# Fitting a helical minibinder to a Bacteroidia G domain protein

The surface this binder covered ran from a loop, across a helix, to a neighbouring strand of a G domain-containing protein from Bacteroidia. Against it lay the second and third helices of an 81-residue minibinder. Nothing here was tested in the lab: every structure and outcome is a model's prediction.

Target sequence: MEQKLLIGVLGNLGAGKTTTWNNFFGRNVHTGKNVRHITIHDQKIPVFLINGAPLERKTNLEYILPDEDPKIVLSSFLYHKDVKQNFEFFIKKGYDLYILWLNPGYSDPDDKFLFYNAGIINYLMSNGATVSVKNGKMMPEFRVNDIKNYLYAWYKTHSNLEYK

Starting binder: NALEDFQKDMEEAVETIKKGKSKGDSSYSDLVSALDKSLKKLDKSFEDFFENSPDDEHKEELFYDFLNEFLREVQREFRRQ

On the target, the loop included F115 and Y116, the helix ran through N122, M125 and S126, and the strand stretched from T130 to K134. Each candidate was built from the running best and compared with it. Changes always refer to binder residues.

## Across the target's helix

The first candidate made L71R and V74L, both in helix 3. Once they were in the sequence, predicted affinity was far lower. L71 had rested against target M125 and V131, and V74 against M125; now the model could not place the binder reliably. A charged arginine probably suited this greasy patch poorly, though the larger leucine may have contributed.

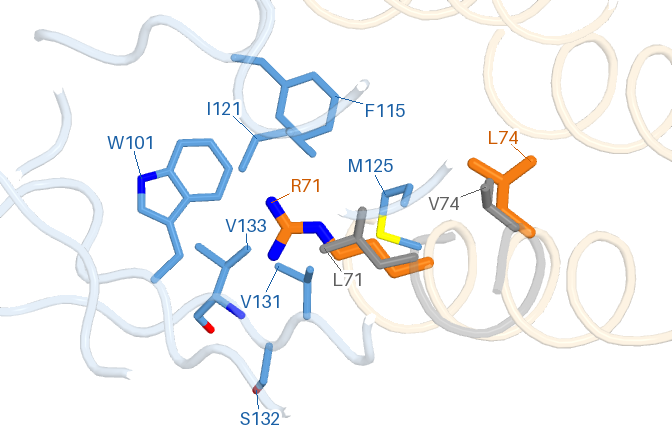
L71R and V74L laid onto the earlier pose near target M125, V131 and V133, with old side chains gray, new ones orange and target residues blue. These views use one predicted model apiece and draw its polar contacts as dashes; a bond that most other predictions lack is treated as absent in the text.

Next came L39I in helix 2, again with V74L. Our model suggested that the pair hindered recognition of the target. L39 had touched target Y116, I121 and N122, whereas isoleucine met F115 and Y116, leaving the target's helix. L74 only grazed M125. Both changes preserved hydrophobicity, so shape was the likely problem.

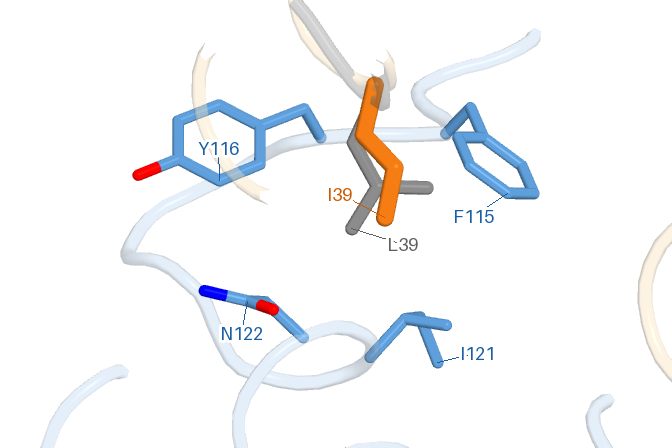
L39I beside target F115, Y116, I121 and N122.

## The aromatic loop and its neighbours

The following candidate combined F46V in helix 2 with Q75G in helix 3. Carrying both, the binder was expected to attach more firmly, and it became the running best. Valine kept phenylalanine's contact with target F115 and added F113. Glycine gave up glutamine's hydrogen bond to T130, but binder R79 now bonded to T130 and the A129 backbone. Removing the glutamine may have made room for that arginine, although neither change was tested alone. Binder D36 lost its bond to Y116.

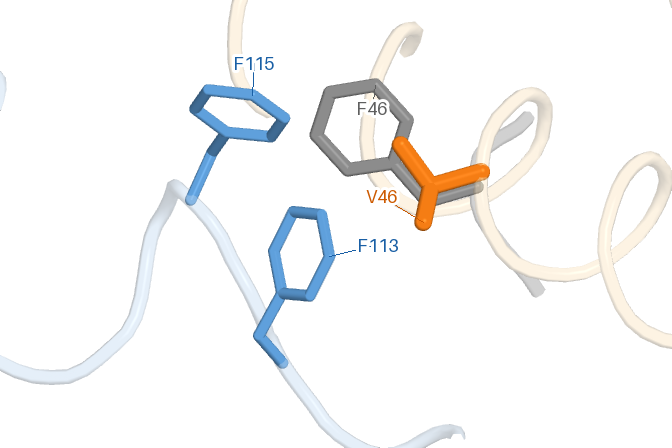
F46V beside target F113 and F115.

With F46V and Q75G carried forward, L39V and L42W were tried in helix 2. Predicted affinity was lower with them in place. Valine exchanged target I121 for Y116, while tryptophan simply touched F115, as leucine had. Binder E60 lost a hydrogen bond to N135, and L67 lost F113. The bulky ring found no new partner and may have nudged the helices aside.

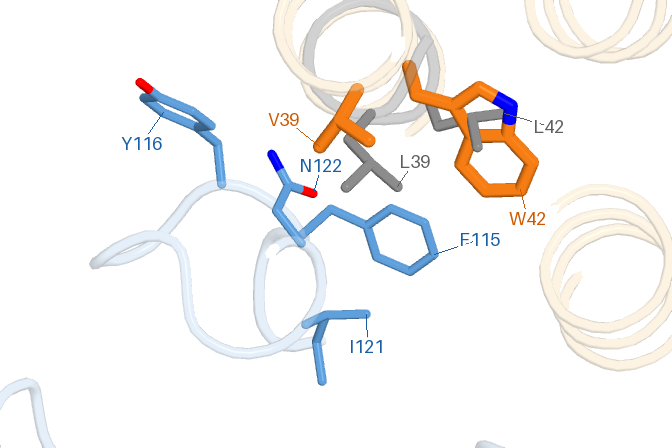
L39V and L42W near target F115, Y116, I121 and N122.

## Polar contacts at the loop and strand

D36Q in helix 2 was paired with N68I in helix 3. The model suggested that they severely hindered recognition, and it found no dependable binding arrangement. D36 had touched target Y116 and hydrogen-bonded to N122, while N68 had bonded to the V133 backbone. Isoleucine's side chain cannot make such a bond, and the longer glutamine may have fitted poorly too.

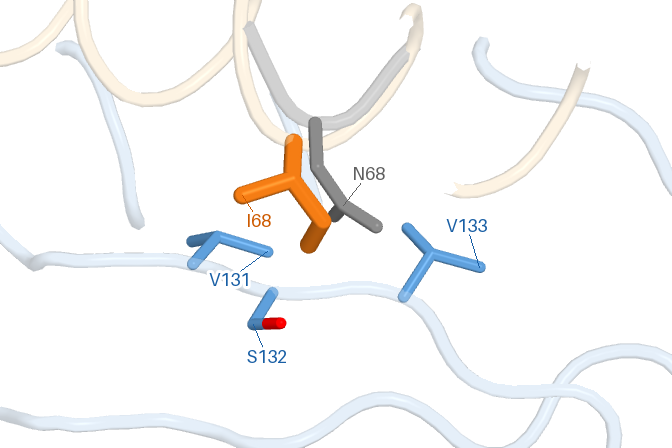
N68I laid onto the earlier pose beside target V131, S132 and V133.

Another candidate carried D43M in helix 2 and N68Y. It was predicted to attach far less firmly, again without a trustworthy placement. D43 had hydrogen-bonded to the backbone of target F115 and Y116, a role methionine is ill equipped for. Tyrosine has a hydroxyl, but probably held it too far out to replace asparagine at V133.

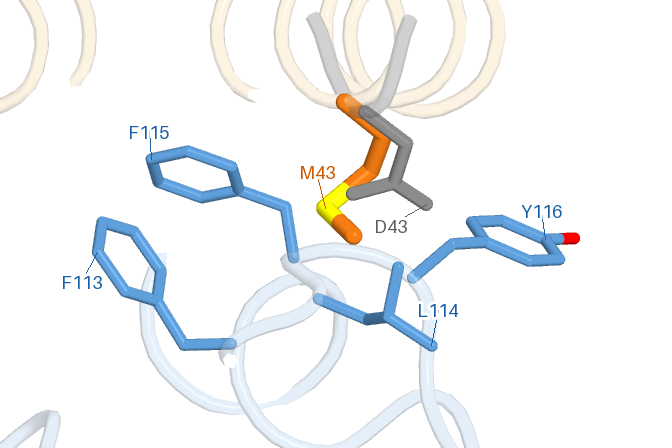
D43M laid onto the earlier pose beside target F113, L114, F115 and Y116.

## Between the loop and the strand

L39G came with R79M, near the end of helix 3. Once both were present, computed affinity was much lower. Leucine's contacts with target F115, I121 and N122 dwindled to a brush with F115, which binder V46 no longer touched. Methionine only skimmed G128, without arginine's hydrogen bonds to A129 and T130. Hydrophobic and polar contacts had gone together, so either loss could have mattered.

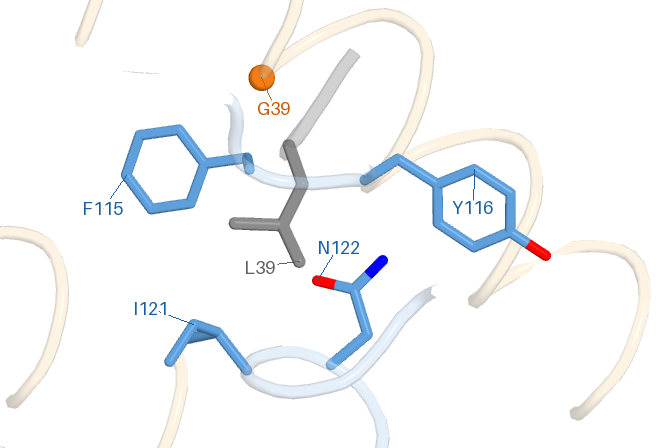
L39G near target F115, Y116, I121 and N122.

F63Q and L67Y both altered helix 3. Our model suggested that they greatly weakened recognition. F63 had leaned on target F113, but glutamine made no lasting contact. Tyrosine kept leucine's contacts with F113 and F115 but lost V133. New hydrogen bonds formed to S126 and N122, while R79 lost its bond to T130, suggesting that the larger ring may have shifted the binder.

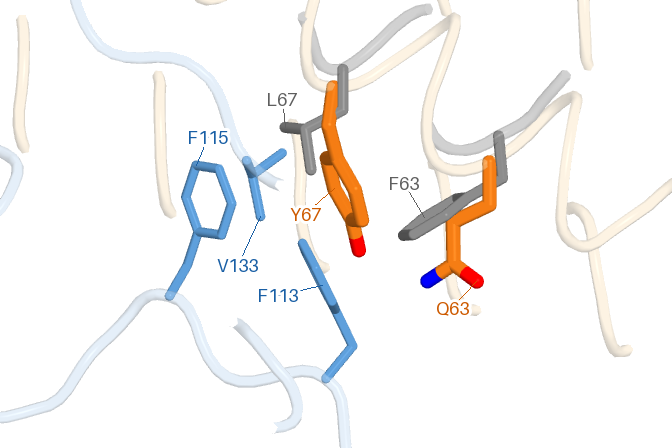
L67Y and F63Q near target F113, F115 and V133.

L39H was then combined with Y64E in helix 3. With these, the binder was expected to hold far less firmly, and its position became uncertain. Y64 had lain along target V133, K134 and N135 while hydrogen-bonding to the N103 backbone. Glutamate offered neither that broad ring nor its hydroxyl, and histidine brought polarity to a largely hydrophobic site.

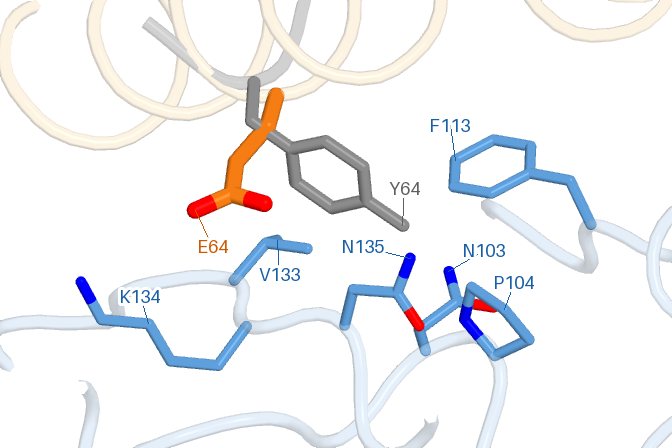
Y64E near target N103, V133, K134 and N135.

## From the helix's end into the strand

The next changes were Y28I in helix 2 and L71E. With them in the sequence, predicted affinity fell sharply. Y28 had touched target S126 and bonded to its backbone; isoleucine did neither consistently. Glutamate kept M125 and V131, adding T130 and a bond to the V131 backbone, but both it and L67 lost V133. That bond may not have repaid the cost of burying a charge.

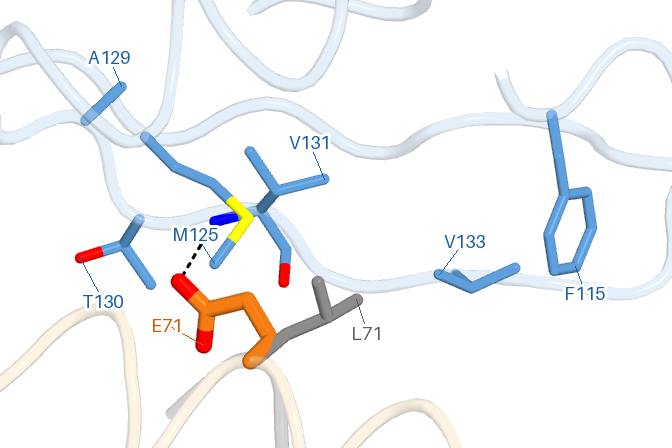
L71E among target F115, M125, T130, V131 and V133.

Y28L arrived with R79S. The model suggested that this combination strongly impaired recognition. Leucine, like isoleucine, lost hold of target S126. Serine only brushed G128 and was apparently too short to inherit arginine's bonds to A129 and T130. Binder L67 also left F113.

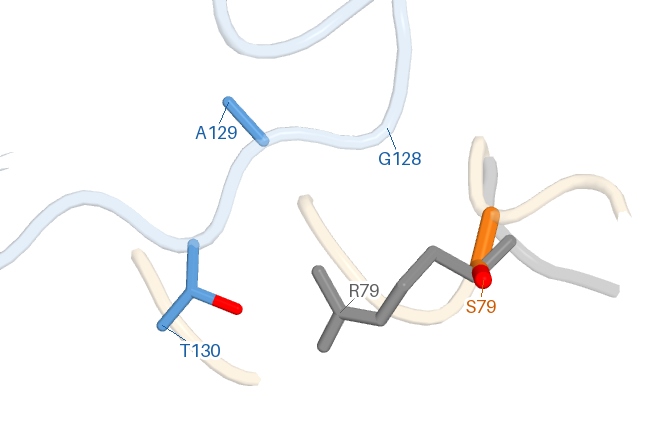
R79S beside target G128, A129 and T130.

## Around F115 and V133

One candidate combined L39S and Y64N. Carrying them, the binder was predicted to attach much less firmly. Serine kept target F115 and hydrogen-bonded to N122, but lost I121. Asparagine retained only V133, giving up N103, K134 and N135. Although binder F70 gained F115, L35, D36 and V46 all lost contacts. The small polar residues apparently could not replace the larger surfaces of leucine and tyrosine.

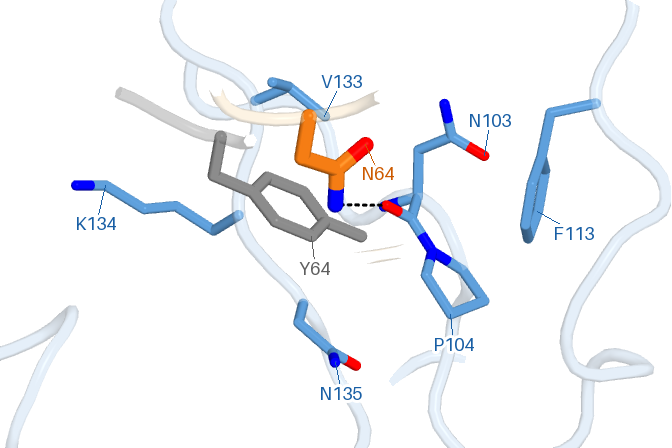
Y64N near target N103, V133, K134 and N135.

L35F in helix 2 was tried with L67A. Once they were in place, predicted affinity was higher, making this the running best. Phenylalanine kept leucine's contact with target N122 but lost M125. Alanine lost F113 and only grazed F115 and V133, while binder L39 traded I121 for Y116. These thinner contacts did not explain the gain. A smaller residue at 67 may have let the helices settle, but the two effects could not be separated.

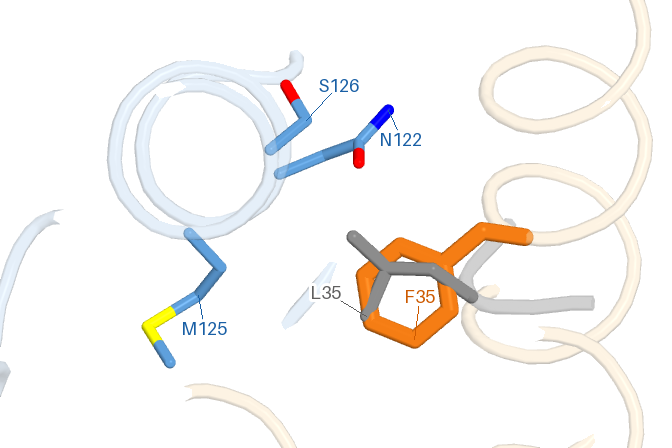
L35F beside target N122, M125 and S126.

## Along the loop's margins

With L35F and L67A retained, the next candidate added F50Y in helix 2 and E60L in helix 3. Our model suggested that they hindered recognition. Neither original residue had touched the target consistently in the running best. Tyrosine now reached target D111 and F113, and leucine brushed N135. However, binder R79 lost its hydrogen bonds to G128 and T130, which perhaps outweighed the added contact.

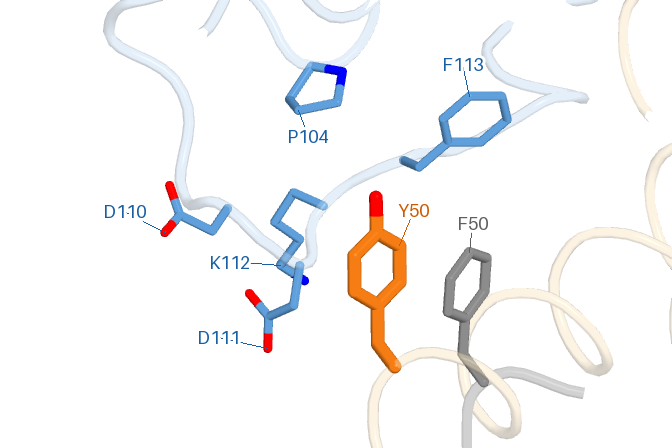
F50Y near target D111, K112 and F113.

Y28W and D43E both enlarged residues in helix 2. Carrying the pair, the binder was expected to attach far less firmly. Tryptophan only skimmed target S126, without tyrosine's hydrogen bond. Glutamate kept aspartate's charge but lost its bonds to the F115 and Y116 backbone, and binder D36 lost its bond to N122. Backbone groups have little freedom to move, so even one extra carbon may have spoiled the geometry.

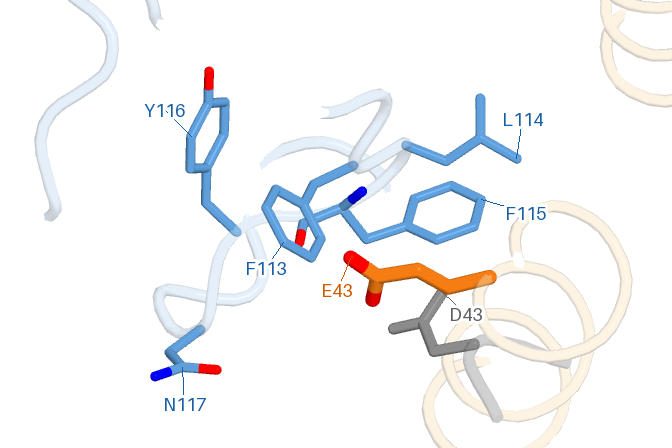
D43E beside target F113, L114, F115 and Y116.

## What this surface asks of a binder

The best design overall carried L35F, F46V, L67A and Q75G. It was predicted to bind far better than the start, with a confidently modelled interface.

Final binder: NALEDFQKDMEEAVETIKKGKSKGDSSYSDLVSAFDKSLKKLDKSVEDFFENSPDDEHKEELFYDFANEFLREVGREFRRQ

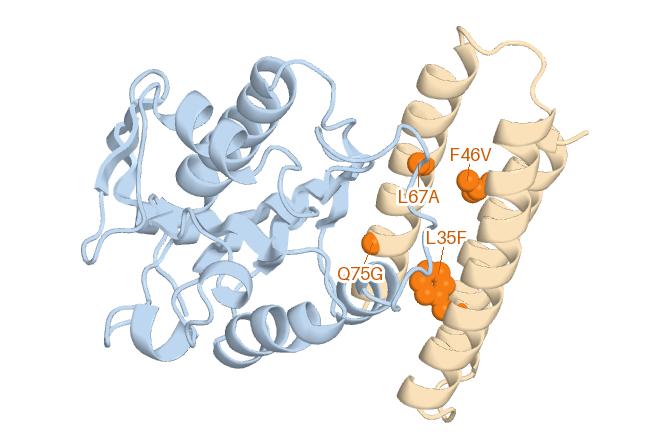
The final complex, with the target pale blue, the binder pale orange and side chains that differ from the start as orange spheres.

Because changes always came in pairs, lessons about single positions remain inferences. The predictions favored a hydrophobic centre: binder L39, L42, V46, F63, F70 and L71 gathered around target F115, while L71, V74 and F78 covered M125. Leucine was preferred at 39 and 71.

Around that centre, they favored polar groups with the right reach to the target's backbone: binder Y28 to S126, D43 to F115 and Y116, Y64 to N103, N68 to V133, and R79 to G128 and A129. R79 also bonded to the target's T130, and D36 to its N122. Smaller side chains were accommodated at binder positions 46, 67 and 75, and an aromatic ring at 35.

The predictions argued against charge at 71, extra bulk at 42, 67 or 74, shrinking or polarizing 39, and replacing the backbone-binding residues, even with close chemical relatives.